# Mutating a nanobody against an HPt domain-containing protein

The target was an HPt domain-containing protein from unclassified Gemmatimonadota.

Target sequence, possibly one domain of the protein: MVSDDRLEALMRELRAQYLGDADARVAELWSDMARVEAGEREALDELRRRFHKLAGSGGSYGLDDVTTYSREGERAAKRLLDAGAPPDDAAFAELTTHVRHVADAFAAAKNADPGRLTEG

Starting nanobody (VHH) sequence: QVQLVQSGGGLVQAGGSLRLSCAASVRSSSLAVAGWYRQAPGKQRELVADIFKLGTTVYADSGKGRFTISRDNAKNTVYLQMNRLKPEDTAVYYCHAIVKSGGFTEAWGQGTQVTVSS

Computed backbone of the complex, before any changes:
Amino acid sequence: MVSDDRLEALMRELRAQYLGDADARVAELWSDMARVEAGEREALDELRRRFHKLAGSGGSYGLDDVTTYSREGERAAKRLLDAGAPPDDAAFAELTTHVRHVADAFAAAKNADPGRLTEG
Amino acid sequence: QVQLVQSGGGLVQAGGSLRLSCAASVRSSSLAVAGWYRQAPGKQRELVADIFKLGTTVYADSGKGRFTISRDNAKNTVYLQMNRLKPEDTAVYYCHAIVKSGGFTEAWGQGTQVTVSS
């Protein structure tokens, strides 16, 4: 029975879709950061929720770094929400670091999969 | 599509200074985040500094206290002033921006070599 070939192909396709959406997911994180800078009240919780989703999904596609950095970002956002005040410069820098690490993790994964996405 | 055109860079002795510039093809109000990354041979690209639309700045530890990022919205330009340069600062420096134009998109400059001799 050649059942494993079909499973491998399906998993490869699902990972390619996840990676194909990565630019949009990263852009959403940066959009939330811009809204946090502007003082929009709901932006920090939206950032937390986006980090939460990425932390929950990254490992399913073999992207453990995405999970790790998103979990860190989620914790940082949650601490700030619990404090009930806008982030100071140090907290803002910490959130920025987590977004950048998630973005870099996606970029590294795309480069490690040479037959993945076509441009366009 | 946004083009980011870099200038500055070059060879300088340790302890010297350089100023990098990055001019955007769109109005600066469209740049939600702009900044600089660098990549030394055999190393991963790393953040140097970011500046957000309202002036909030983020610095990596490696250049904190020596590097200053700024933006001039009238000229659509972002600057990195690098003082007290060390050989460890030798790298290709890339301008980076997140641009709002309907949605948010990422743009990169062409890169400029900075070499700090001991």

All structures and effects on binding described here were computed, and none was measured.

## Round 1: K100V

K100V replaced a long, charged lysine in the nanobody's CDR3 loop with a small, hydrophobic valine. The starting design could not be placed reliably on the target, so the lysine had no known partners.

The two designs were about level by the score, and the starting design remained the incumbent. The variant's placement was also uncertain, leaving no contacts to interpret.

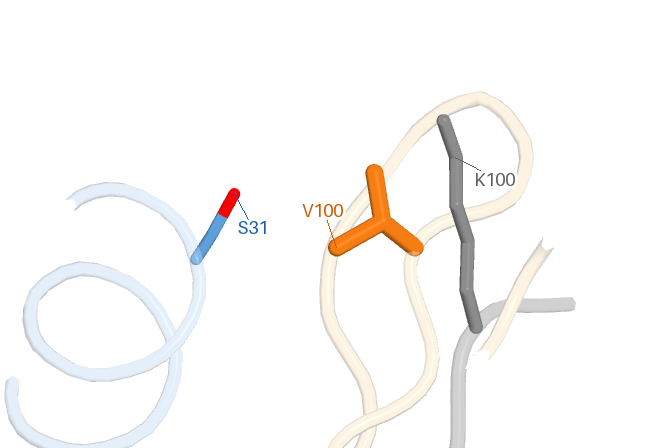
K100V near target S31, with the old side chain in gray, the new one in orange and the target in blue. In every panel, a dashed line is a polar contact in that particular model; only those that persist from model to model count as bonds in the text.

## Round 2: F52M

In CDR2, F52M exchanged an aromatic ring, whose contacts were likewise unknown, for a flexible methionine.

The mutation was predicted to weaken binding and was dropped. No dependable pose emerged to explain why, although the result suggested that phenylalanine offered something beyond hydrophobicity, perhaps its flat, rigid shape.

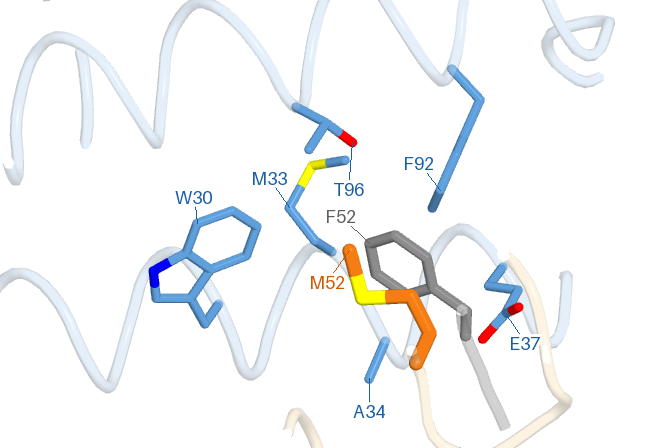
F52M with target W30, M33, A34, E37, F92 and T96.

## Round 3: K53G/F104Y

K53G/F104Y removed a lysine side chain from CDR2 and added a hydroxyl to a ring in CDR3. Neither original residue had contacts that could be trusted.

The pair was superior by the score and became the incumbent. A credible pose now appeared, with the backbone of G53 hydrogen-bonded to target E37 and Y104 resting against target S31. Glycine permits backbone angles that other residues resist, which may have helped CDR2 curl around the glutamate. Because the mutations came together, neither could be credited alone.

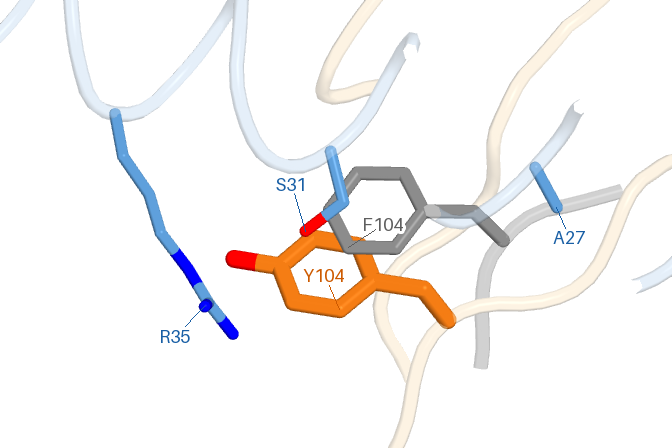
F104Y with target A27, S31 and R35.

## Round 4: V58I/K100V

V58I/K100V enlarged a CDR2 valine that lay against target A93 and T96, and replaced the CDR3 lysine, which had no consistent contact with the target.

Together they were predicted to stabilize the complex, and both were carried forward. I58 kept the valine's partners, V100 met target A27, and the pose shifted. Binder Y104 left target S31 and gained target V26 and W30, while binder L47 and F52 lost touch with target R100 and M33, respectively.

A better hydrophobic fit between CDR3 and the target helix was a plausible reason. K100V had made little difference in round 1, however, so the gain could have come from I58, from valine in its new surroundings, or from both.

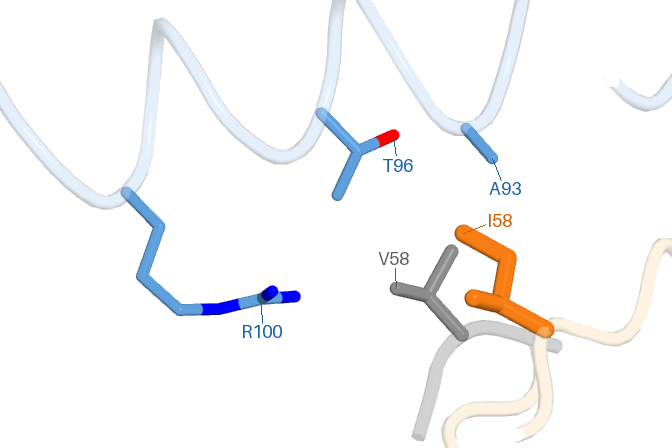
V58I with target A93, T96 and R100.

## Round 5: L54V/V100F

L54V/V100F shortened one side chain and enlarged another. In CDR2, L54 had lain against target E37 and A38, with its backbone hydrogen-bonded to that glutamate. In CDR3, V100 had touched target A27.

The variant was far inferior by the score and was discarded. It no longer had a well-defined position on the target. Phenylalanine may have been too large for the space beside target A27, or a β-branched valine may have strained the CDR2 turn.

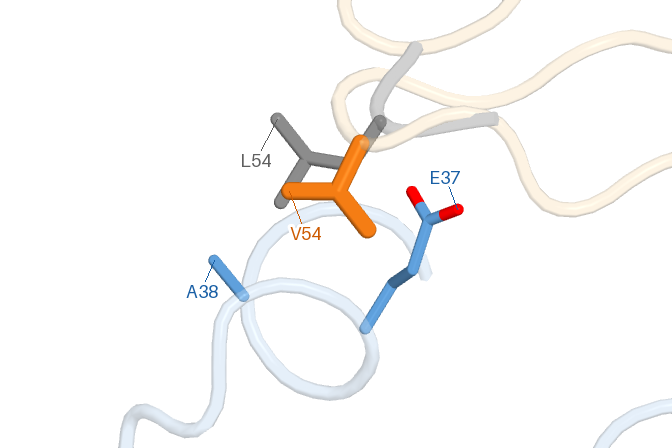
L54V beside target E37 and A38.

## Round 6: F52Y/Y104E

F52Y/Y104E altered two aromatic residues of the binder. F52 had contacted target W30, F92 and T96, while Y104 had stretched along target D23, V26, A27 and W30.

Binding was predicted to weaken sharply, so the incumbent stayed. With no reliable pose for the variant, the cause could only be inferred. Glutamate would have removed a broad packing surface and brought negative charge near target D23, though the added hydroxyl at binder position 52 could also have been costly.

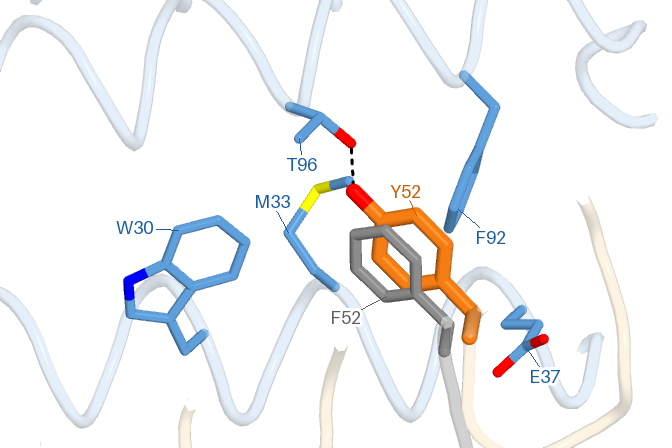
F52Y among target W30, M33, E37, F92 and T96.

## Round 7: A32I

A32I put a larger, branched side chain into CDR1, where alanine had made no lasting contact with the target.

This mutation was predicted to strengthen binding, and the variant took over as incumbent. I32 reached target W30 and A34, which lay one helical turn apart. It probably covered nonpolar surface that alanine was too short to reach, and it did so without displacing existing contacts.

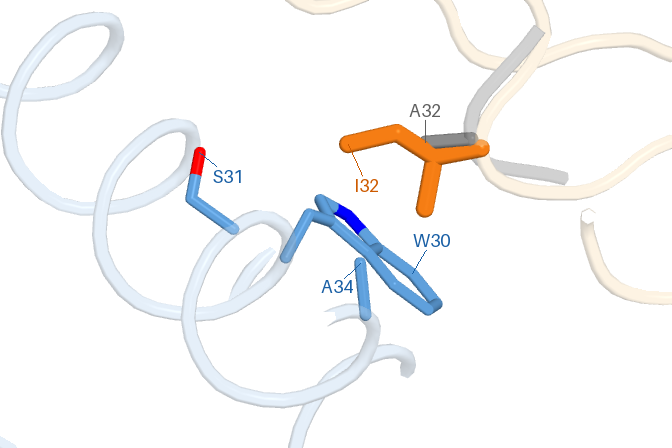
A32I with target W30, S31 and A34.

## Round 8: G103I

G103I introduced isoleucine at a CDR3 glycine that had only grazed target A27.

By the score, little changed, and the glycine was retained. I103 found no regular partner, while binder E106 came close to the similarly charged target D104. The added hydrophobic bulk apparently offered little without a surface to cover.

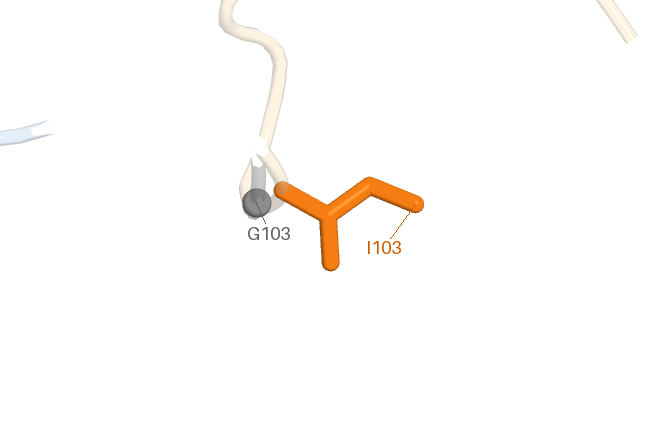
G103I, with no target residue near enough to be drawn.

## Round 9: L54R

L54R placed a positive charge in CDR2, at the leucine that lay against target E37 and A38.

The mutation was predicted to destabilize the complex and was not kept. R54 touched the same two residues and preserved the backbone hydrogen bond, but formed no salt bridge with target E37. These unchanged contacts did not explain the loss. A neighboring acid was evidently not enough to make arginine favorable.

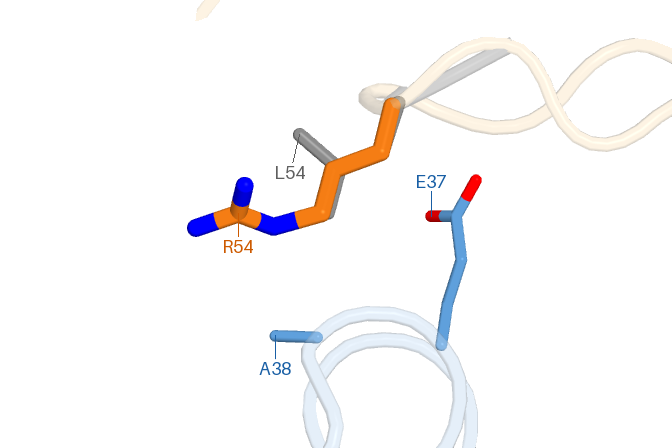
L54R beside target E37 and A38.

## Round 10: L54F/G55R

L54F/G55R enlarged two adjacent CDR2 residues. Both had hydrogen-bonded to target E37 through the backbone, and the leucine had also leaned on target E37 and A38.

The result was far inferior to the incumbent by the score. F54 and R55 retained those contacts, but binder V33 in CDR1 parted from target W30. Extra bulk or the loss of glycine's flexibility may have disturbed how the loops sat, although the share of each mutation was unknown.

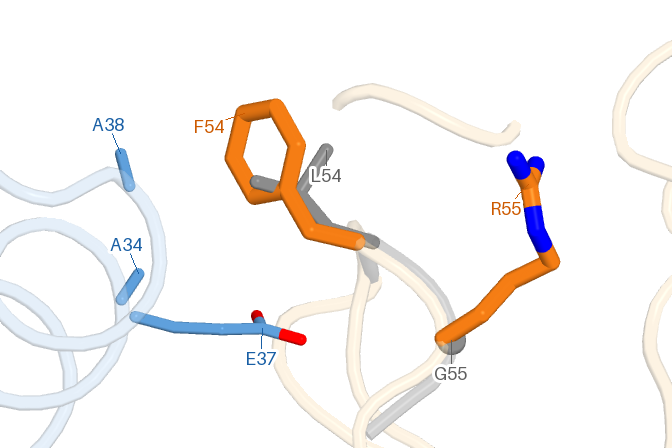
L54F/G55R with target A34, E37 and A38.

## Round 11: F52L/I98L

F52L/I98L put leucine at two positions that touched target W30. I98 belonged to CDR3, and F52 in CDR2 also met target E37, F92 and T96.

The pair was predicted to destabilize the complex severely and was rejected. The nanobody could no longer be placed with confidence. Both positions had stayed hydrophobic, so a poorer match of shape around the tryptophan seemed a likely cause.

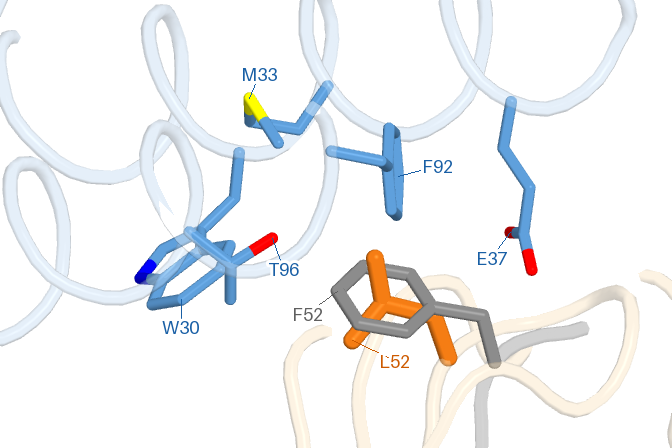
F52L among target W30, M33, E37, F92 and T96.

## Round 12: G55W/V100Y

G55W/V100Y brought large rings into CDR2 and CDR3. The backbone of G55 had bonded to target E37, and V100 had sat against target A27.

A large weakening of binding was predicted, leaving the incumbent in place. No trustworthy pose remained. Crowding at either site was plausible, since replacing G55 in round 10 and placing a ring at binder position 100 in round 5 had also accompanied large losses. None of those mutations had been tested alone.

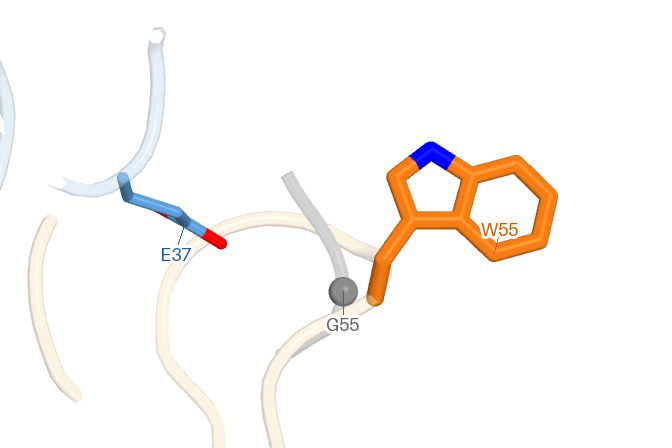
G55W near target E37, with the variant laid onto the earlier design's pose.

## Round 13: L54W/T56G

L54W/T56G enlarged the CDR2 leucine beside target E37 and A38 and removed a nearby threonine side chain. T56 had hydrogen-bonded to target E37 through both backbone and side chain, and had nestled against target E37 and F92.

By the score the variant was greatly inferior, and it was set aside. Its placement was uncertain. Glycine necessarily gave up the hydroxyl that had helped hold the glutamate, which may have mattered, but the bulky tryptophan could also have contributed.

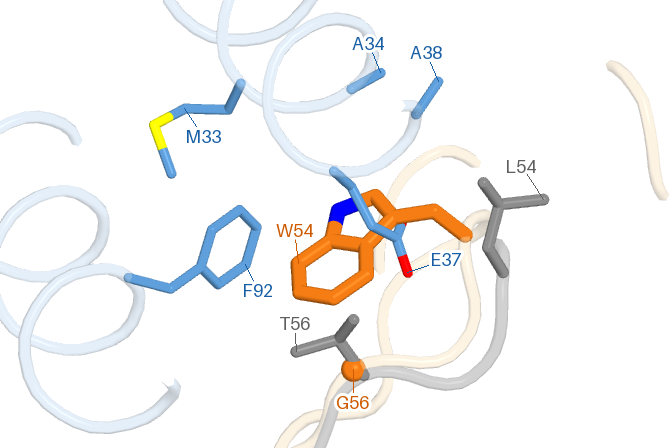
L54W/T56G with target M33, A34, E37, A38 and F92, with the variant laid onto the earlier design's pose.

## Round 14: F52Y/Y104M

F52Y/Y104M paired the tyrosine of round 6 with an uncharged replacement in CDR3. F52 had touched target W30, E37, F92 and T96, and Y104 had covered target D23, V26, A27 and W30.

These mutations were predicted to weaken binding greatly, and neither was adopted. Y52 gained a hydrogen bond to target T96 and contact with target M33, but lost target W30. M104 kept the tyrosine's partners except target D23. The new hydrogen bond apparently could not offset poorer aromatic packing at one or both positions.

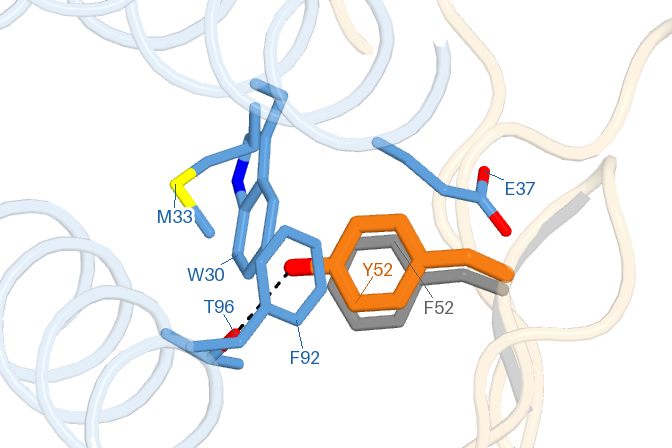
F52Y with target W30, M33, E37, F92 and T96.

## Round 15: I98L

I98L, now on its own, moved the branch point of the CDR3 side chain that rested on target W30.

It was predicted to destabilize the complex strongly, so isoleucine stayed. L98 still touched the tryptophan, and the contacts gave no explanation for so large an effect. Isoleucine's particular shape may have fitted the ring or supported the loop better. This mutation might therefore have accounted for much of the loss in round 11.

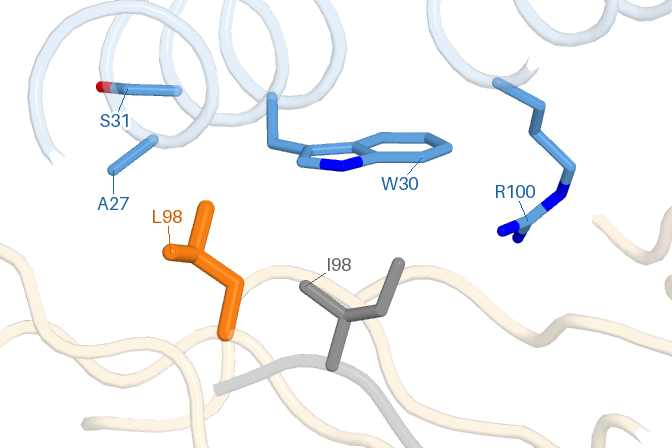
I98L with target A27, W30, S31 and R100.

## Round 16: V33R/I98V

V33R/I98V added a charge in CDR1 and shortened the same CDR3 isoleucine. Both original residues had lain against target W30.

The variant proved far inferior by the score, and the incumbent was retained. Both new side chains still met the tryptophan, and V98 also touched target A27, but the salt bridge between binder D50 and target R100 disappeared. R33 may have competed for the aspartate or repelled the target arginine. Valine may also have matched isoleucine's fit poorly.

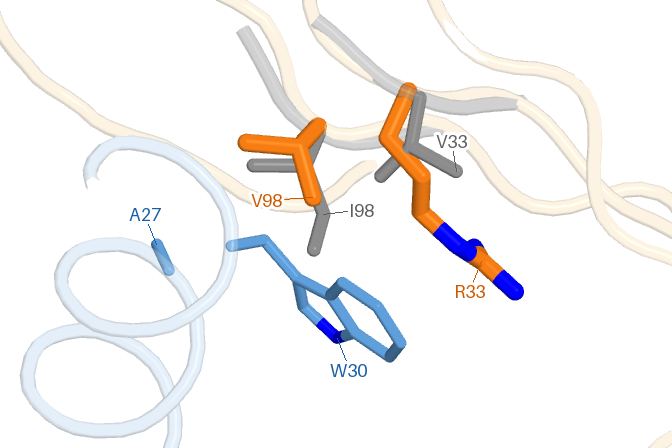
V33R/I98V with target A27 and W30, with the old binder laid onto the new pose.

## The final design and what the target wanted

The best design was the incumbent from round 7, carrying A32I/K53G/V58I/K100V/F104Y. It was far superior to the start by the score, although its interface was predicted with only moderate confidence.

Final sequence: QVQLVQSGGGLVQAGGSLRLSCAASVRSSSLIVAGWYRQAPGKQRELVADIFGLGTTIYADSGKGRFTISRDNAKNTVYLQMNRLKPEDTAVYYCHAIVVSGGYTEAWGQGTQVTVSS

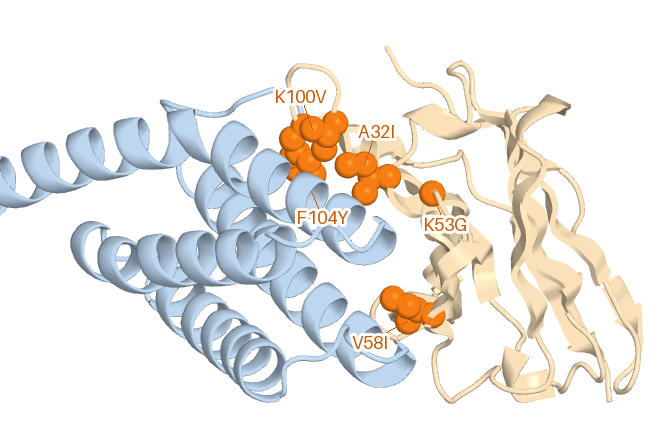
The whole final complex, with the target in pale blue, the binder in pale orange and side chains that differ from the start as orange spheres.

The predictions favored a closely fitted hydrophobic surface around target W30 and its helical neighbors. The binder supplied branched aliphatic residues at I32, V33 and I98, rings at F52 and Y104, and the small V100 against target A27. Binder I58 extended the packing to target A93 and T96. Single mutations gave the clearest support to isoleucine at binder positions 32 and 98.

The favored design also held two charged target residues. Target E37 was bound by the backbone of binder G53, L54, G55 and T56 and by the threonine hydroxyl, an arrangement that appeared to suit the two glycines with leucine between them. Target R100 made a salt bridge with the acidic binder D50 and a hydrogen bond with Y37 of the nanobody framework.

On the binder, the predictions disfavored methionine at 52, arginine at 54 and leucine at 98. With less certainty, because the mutations came in pairs, they also argued against tyrosine at 52, large rings at 54 or 100, bulk at 55, positive charge at 33, and loss of the hydroxyl at 56 or the ring at 104. They favored added hydrophobic bulk where it reached uncovered nonpolar surface and left the contacts with target W30, E37 and R100 intact.